A proline at the start of a helix sits in the middle of the site considered here, on a PadR family transcriptional regulator from Bacillota. Its partner is a 90-residue minibinder, followed through a ranked series of variants. Every structure, and every gain, loss or lack of effect described below, is estimated by computation rather than measured.

Target sequence: MARDQFQTLTEPMYFTLLALGEVRNGAEITSWVEEITKGRIKLAPGTLYALLAQFLENDLIKRVEVEKKGKHYVITEEGRDLLDEEVRRLRLLLSNYDKYFTN

Starting binder sequence: HNGDKLLTVTFVIEIGGKTYSETIIVPESNAEKAASTFLGFVNFAADAGKDAIIKLTVNGRTYDFDIKADEDVDDVDKDAITDVVLKLGQ

Computed backbone of the complex, before any changes:
């Protein structure tokens, strides 16, 4: 798979995909990410919608129709697989630190 | 002149009593990046379902864009936004 731009995820990418485990619009994504990161990550509108466009282009998320106005999104199976691979990478990093640096 | 003079572009919108802002730094030769950021703000306003003003500031000079709640992002004139950024940046 030639997905060089997704070999690792930045934190904005990671938390945006995580938020889209449920159907959300852009404002809901921003609010949810800010809340769970205790204000550390604030997704500004331009940055957020650039990520959403990139994820849509790569089939990592999809648009969904809801009765509320505004564009809503949800993670796809491919986006979920990518997120799962990133989590495995992060667990390996933690394991290597525990094995080689704290011991 | 290489056209790589850096422009500091700040976007501000107020929706529901909350203020959202974003600042980007772009070279003159890539000023169209500001249009992409602007579209993000248009989408953000559409999610709120409210008419809004997007304030665009370049190097301390400001232009206001009136955005209707039902604005179609695909109808936004990106070249016009880019031209405003370049005018404000001198």
């Amino acid at each position: 798979m030639a997905r060089d731009q997704f070999q690792t995820l930045t934190e904005p990418m990671y938390f945006t995909l995580l938020a889209l485990g449920e159907v959300r619009n852009g404002a809901e994504i921003t609010s949810w990410v800010e809340e769970i990161t205790k204000g550390r990550i604030k997704l500004a509108p331009g940055t957020l919608y650039a990520l959403l466009a990139q994820f849509l282009e790569n089939d990592l998320i999809k648009r969904v129709e809801v009765e509320k106005k505004g564009k809503h999104y949800v993670i796809t199976e491919e986006g979920r697989d990518l997120l799962d691979e990133e989590v495995r990478r992060l667990r390996l990093l933690l394991s290597n630190y525990d094995k080689y640096f704290t011991n | 002149h290489n056209g790589d003079k850096l422009l500091t572009v700040t976007f501000v919108i107020e929706i529901g009593g909350k203020t959202y802002s974003e600042t980007i730094i772009v070279p003159e030769s890539n000023a169209e990046k500001a249009a992409s950021t602007f579209l993000g703000f248009v989408n953000f306003a559409a999610d709120a379902g409210k008419d809004a003003i997007i304030k665009l500031t370049v190097n301390g000079r400001t232009y206001d864009f009136d955005i209707k709640a039902d604005e179609d992002v695909d109808d936004v004139d990106k070249d016009a936004i880019t031209d405003v950024v370049l005018k404000l940046g001198q």

The proline is target P45, and binder residues Y20, F41 and F44 gather around it. Binder E22 meets the start of the same helix, while binder D47 reaches another that begins at target G26. Each design is made from, and compared with, the best so far, called the template.

## Design 1: E22R

Binder E22, on strand 2, lies against target A44 and G46 and hydrogen-bonds to the backbone of G46 and T47 and to the T47 side chain. With arginine here, the design ranks far lower. No reliable complex is predicted. The first turn of a helix exposes backbone NH groups, which probably welcome a carboxylate and offer little to a positive side chain.

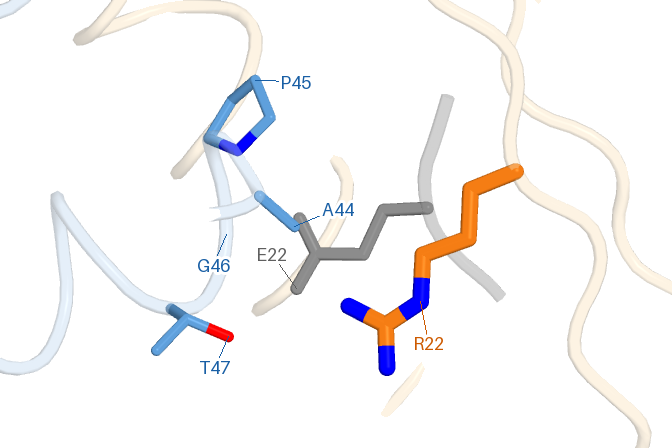
E22R near target A44, P45, G46 and T47, with the old side chain in gray, the new one in orange and target residues in blue. The close-ups each come from a single predicted structure, whose polar contacts are dashed; only those that persist from model to model count as bonds in the text.

## Design 2: F41Y

Binder F41, on helix 1, rests against target P45. Adding a hydroxyl improves the modelled interface, and F41Y enters the template. The tyrosine keeps P45 and also reaches target G46, so it may cover the start of that helix more fully.

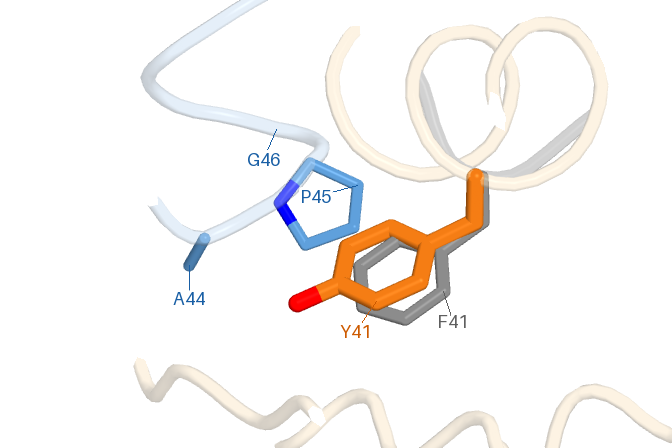
F41Y beside target A44, P45 and G46.

## Design 3: G40Y/A69L/D70G

Binder G40, on helix 1, only grazes target P45 and Y49, while the binder's loop residues A69 and D70 make no lasting contact. The design ranks about level, and the template stays. Y40 lies against target G46, Y49 and A50, but binder D47 loses its hydrogen bond to the target K71 backbone. Gain and loss may cancel.

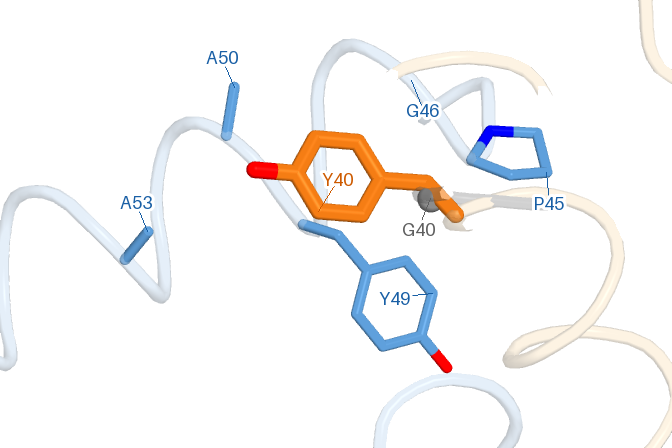
G40Y among target P45, G46, Y49, A50 and A53.

## Design 4: G49E

Binder G49 sits in a loop, just brushing target K69. The glutamate version is expected to be a stronger binder and becomes the template. E49 settles against K69, and their opposite charges plausibly help, although no salt bridge is seen.

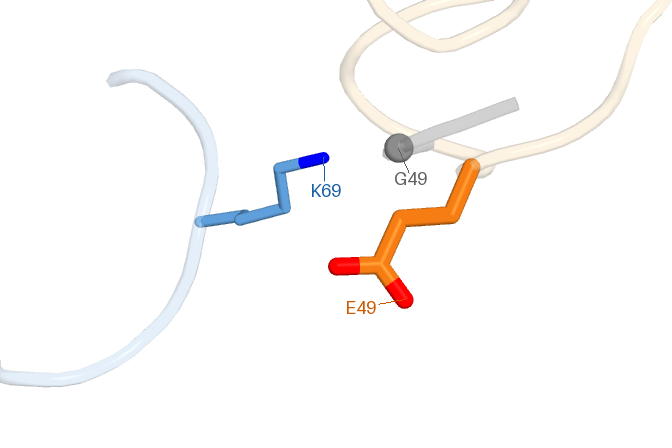
G49E next to target K69.

## Design 5: S21T

On strand 2, binder S21 has only marginal contact with target A44. Threonine leaves the ranking essentially unchanged and is not kept. It is just as peripheral as serine. Binder E49 also stops packing against target K69, suggesting that close contact there is dispensable.

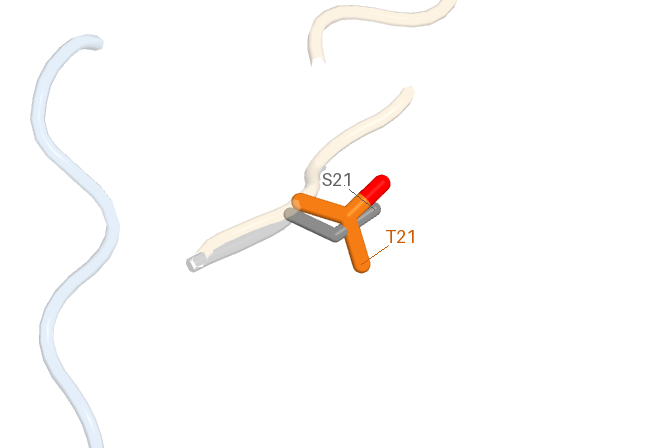
S21T, with no target residue near enough to be drawn.

## Design 6: K18V

Binder K18, also on strand 2, forms a salt bridge with target E34. With valine, the modelled interface deteriorates. V18 merely skims target K42, and losing the charge pair with nothing to replace it is the likely cost.

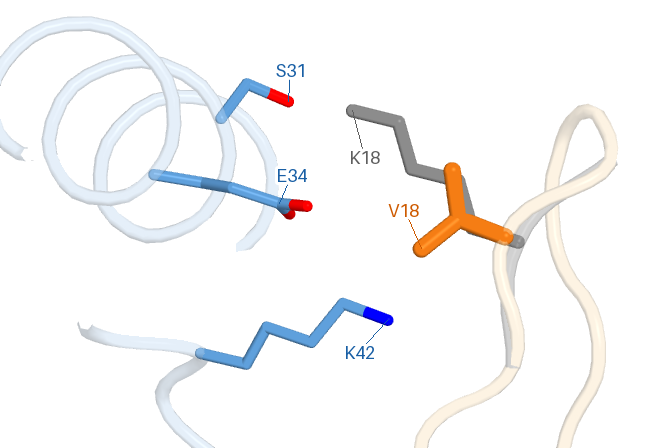
K18V with target S31, E34 and K42.

## Design 7: E22K

Lysine replaces binder E22, the hydrogen-bond partner of target G46 and T47. This design is expected to be a much weaker binder. As with arginine, no convincing binding arrangement emerges, consistent with a need for a hydrogen-bond acceptor at this helix end.

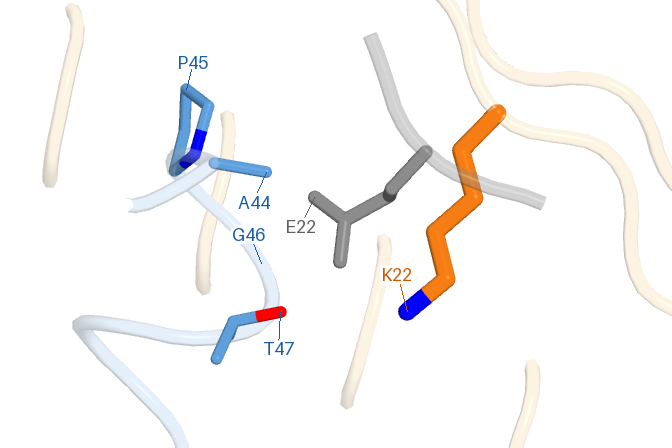
E22K near target A44, P45, G46 and T47.

## Design 8: F44Y

In the template, binder F44 on helix 1 nestles among target A27, T30, P45 and Y49. Tyrosine ranks about the same, so phenylalanine stays. The new ring keeps the same partners, and binder Y20 gains packing against target E34 and A44. The hydroxyl appears to be tolerated without adding anything useful.

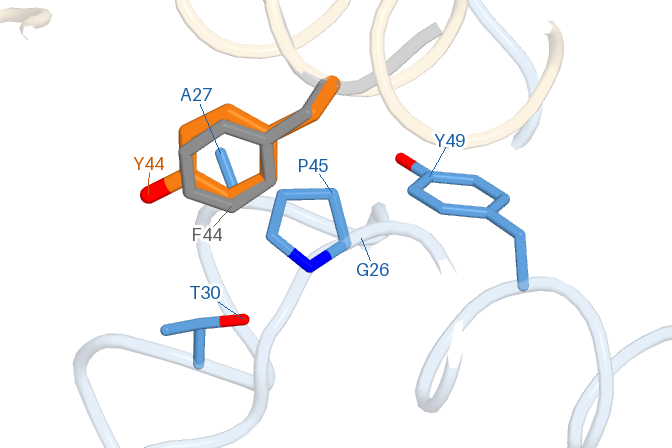
F44Y among target G26, A27, T30, P45 and Y49.

## Design 9: G40D/N43Q/E49G

Binder G40 is in glancing contact with target P45 and Y49, binder N43 leans on Y49, and binder E49, here returned to glycine, lies against target K69. The combination ranks higher and becomes the template, with F41Y retained.

D40 now packs against target G46 and Y49, and the longer Q43 spans target Y49 and K71. Elsewhere, binder I13 gains target P45, binder F44 gains target G26, and binder Y20 trades P45 for target A44. The salt bridge from binder K18 is lost, and G49 hardly reaches target K69. Fuller coverage around target Y49 may outweigh these losses, but no single replacement can be credited.

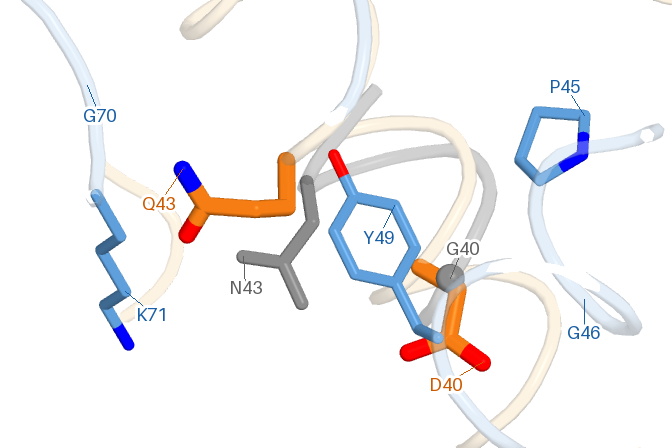
N43Q and G40D with target P45, G46, Y49, G70 and K71.

## Design 10: A46S/G49N/I81L

Binder A46 and G49 both graze target K69, while I81, on binder helix 2, has no consistent target contact. The modelled interface holds steady, and the replacements are not kept. N49 packs against K69, S46 stays marginal, and binder I13 loses target P45. Simply touching K69 seems to bring little, at least in this combination.

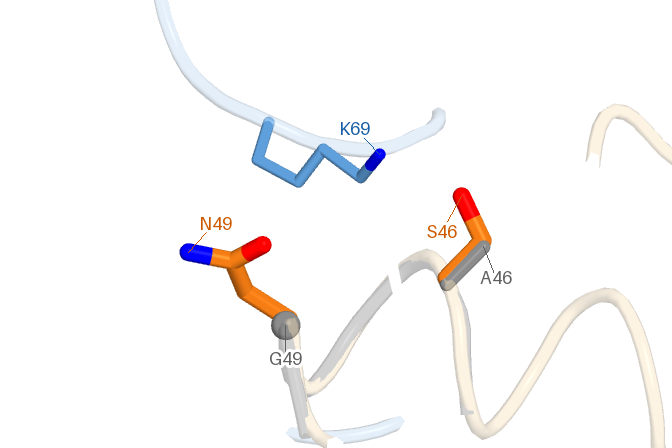
A46S and G49N beside target K69.

## Design 11: E22V/T37N/A46D

Binder E22 hydrogen-bonds to target G46 and T47, whereas binder T37 and A46 only skim target G46 and K69, respectively. The modelled interface deteriorates sharply. V22 makes no stable contact, and N37 and D46 remain at the fringe. Binder Y20 loses target T30 and its hydrogen bond to target E34, and binder I13 leaves target P45. Given the single replacements at position 22, the missing glutamate is the likeliest cause, though it is not isolated here.

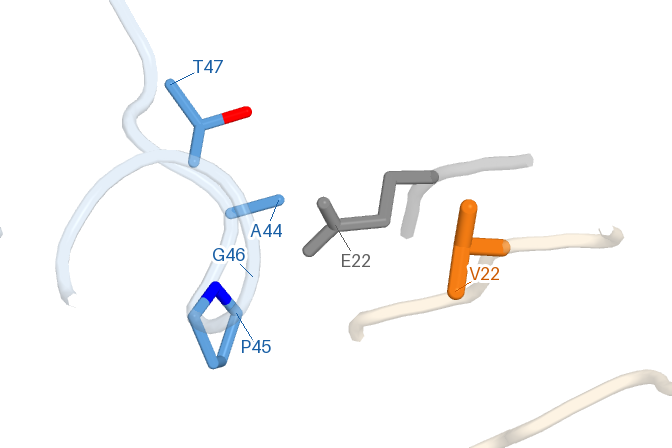
E22V near target A44, P45, G46 and T47.

## Design 12: Y41K

The ring of binder Y41 lies against target P45. With lysine in its place, the design ranks far below the template. The binder can no longer be placed on the target with confidence. Phenylalanine and tyrosine both offer proline a flat aromatic face, which a flexible, charged chain probably cannot imitate.

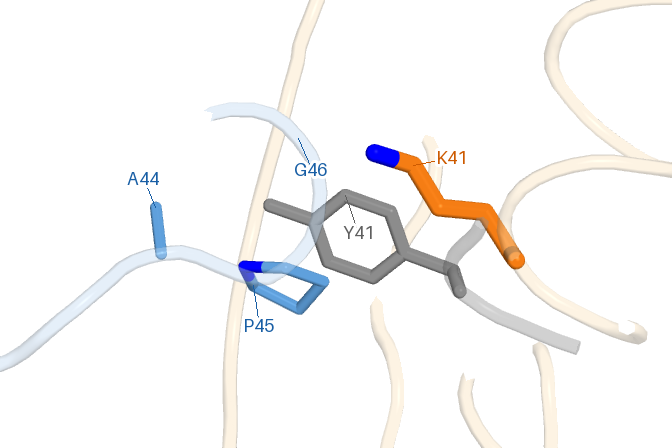
Y41K beside target A44, P45 and G46.

## Design 13: K68D

Binder K68 is a loop residue with no persistent target contact. Reversing its charge makes no appreciable difference to the ranking, and the template stands. D68 also stays clear of the target, which presumably explains the indifference.

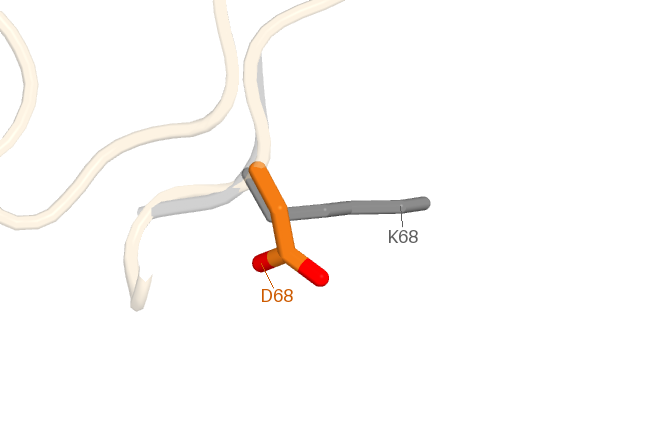
K68D, with no target residue close enough to show.

## Design 14: I13Y

Binder I13 reaches target P45 from strand 1. The tyrosine variant is expected to be a far weaker binder. Y13 still touches P45, but its neighbours rearrange. Binder Y20 gives up target K42 and its hydrogen bond to target E34 for target L43 and P45, binder F44 loses target G26, and binder K18 regains its salt bridge. The larger ring may crowd the cluster around the proline.

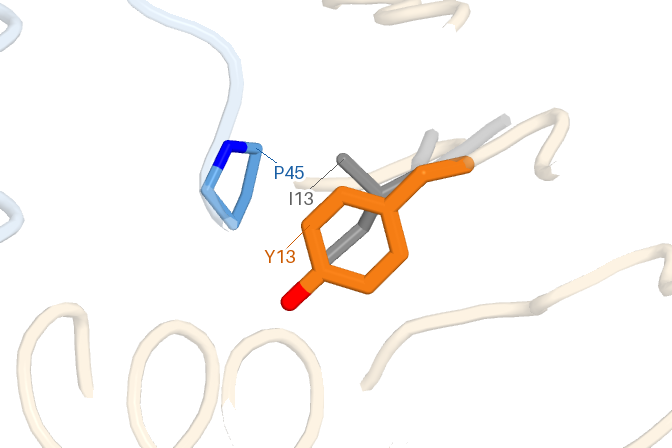
I13Y next to target P45.

## Design 15: D47Y

Binder D47, on helix 1, sits against target N25 and A27 and hydrogen-bonds to target Y49 and the backbone of G26 and K71. On replacement with tyrosine, the modelled interface deteriorates greatly. Y47 keeps a main-chain hydrogen bond to N25 but loses the others, lying instead against target K69 and G70. Binder F44 also loses Y49, and binder Q43 loses K71. A compact carboxylate seems to fit this polar niche in a way that a bulky ring cannot.

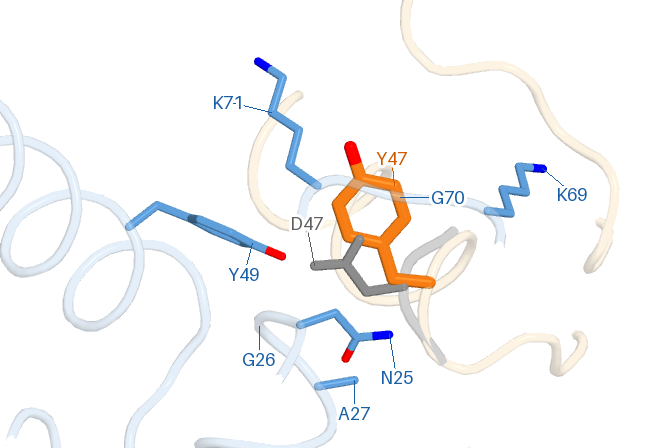
D47Y among target N25, G26, A27, Y49, K69, G70 and K71.

## Design 16: Y20T/E22Y/F44S

Binder Y20 touches target T30, K42 and A44 and hydrogen-bonds to E34. Binder E22 caps the target helix at G46 and T47, and binder F44 fills the space among target G26, A27, T30, P45, L48 and Y49. Replacing all three gives a design that ranks much lower. No dependable bound structure is predicted. Losing both rings and the cap probably removes much of the interface, though the individual costs cannot be separated.

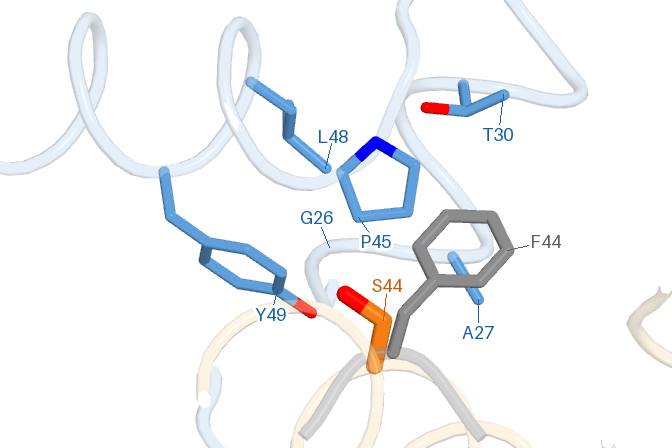
F44S, laid onto the template's pose, with target G26, A27, T30, P45, L48 and Y49.

## Design 17: A69E

Binder A69, in a loop, now lies just within reach of target K69. Glutamate ranks on a par with alanine and is not carried forward. Its contact is equally faint, and water probably screens much of the attraction between such exposed charges.

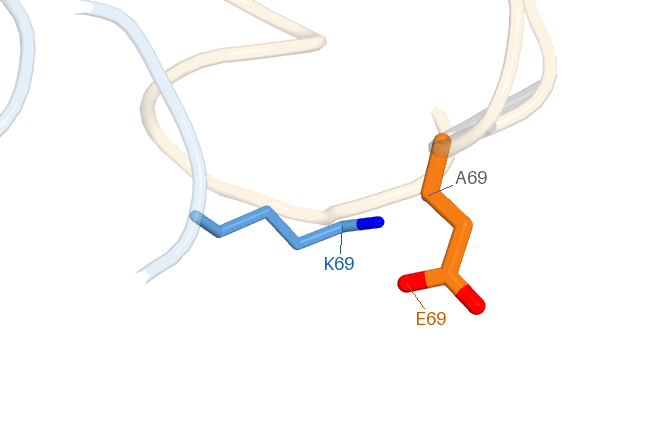
Binder replacement A69E near target K69.

## Design 18: A46W

Binder A46, on helix 1, scarcely meets target K69. With tryptophan, the design is expected to bind about as well, so the template is retained. W46 lies against K69, and binder K18 recovers its salt bridge with target E34. The contacts do not explain why these additions bring no gain.

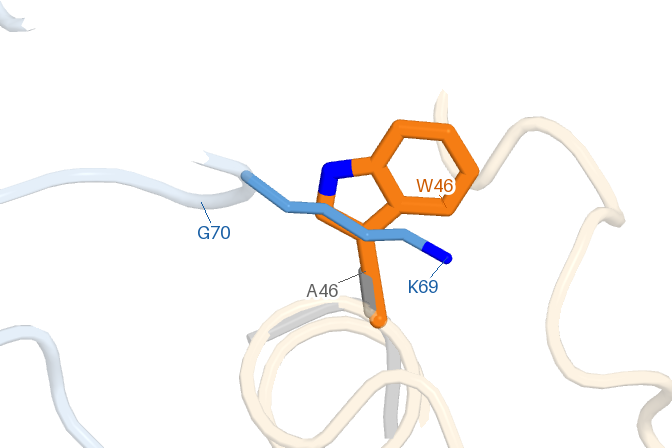
A46W beside target K69 and G70.

## Design 19: S21W/F44W/D47Y

Binder S21 grazes target A44, binder F44 sits between the target helices bearing A27 and P45, and binder D47 hydrogen-bonds to target G26, Y49 and K71. With larger aromatic residues at all three, the design ranks far lower. Its position on the target becomes uncertain. D47Y was very costly alone and could account for this, so the effect of either tryptophan remains unknown.

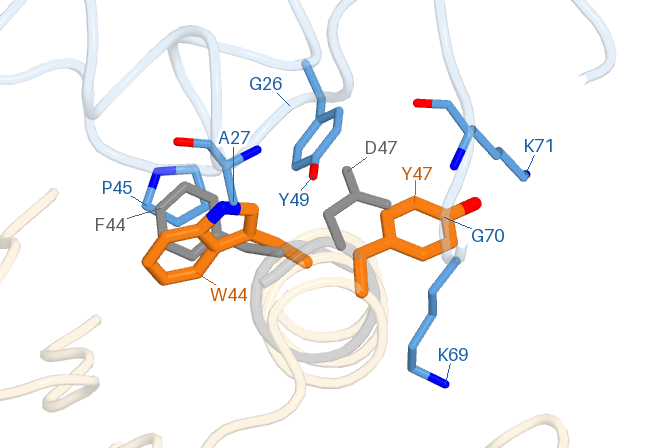
D47Y and F44W, laid onto the template's pose, with target G26, A27, P45, Y49, K69, G70 and K71.

## What the predictions favor

The best of the series is design 9, which differs from the start by G40D/F41Y/N43Q. It ranks far higher than the starting binder, and its interface is predicted with confidence.

Final binder sequence: HNGDKLLTVTFVIEIGGKTYSETIIVPESNAEKAASTFLDYVQFAADAGKDAIIKLTVNGRTYDFDIKADEDVDDVDKDAITDVVLKLGQ

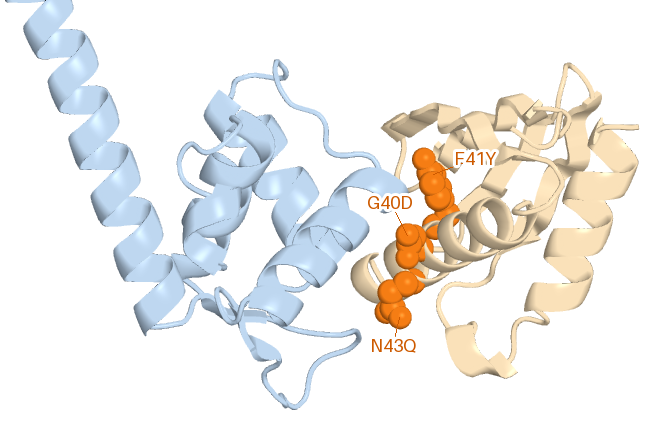
The whole final complex, with the target in pale blue, the binder in pale orange and the side chains that differ from the start as orange spheres.

The predictions favor a carboxylate at the start of each of two target helices: binder E22 at target G46 and T47, and binder D47 at target G26, where it also links Y49 and K71. Between these anchors they favor a largely aromatic cluster around target P45. In the binder, that means tyrosine ahead of phenylalanine at 41, either of those rings at 44, and isoleucine rather than tyrosine at 13. Binder Y20 flanks the cluster, although it was never replaced alone.

Binder D40 and Q43 extend the interface over target Y49 and are supported as part of a combination. Lysine is preferred to valine at binder position 18, near target E34. Binder positions 46, 68 and 69 appear permissive, and position 21 accepts threonine. Extra contact with target K69 is an unreliable source of gain: glutamate at binder position 49 helps in one template, yet the best design does without it.

The changes to avoid, according to these predictions, are a positive charge or other loss of the carboxylate at binder position 22, lysine in place of the ring at 41, and a bulky ring at 13 or 47.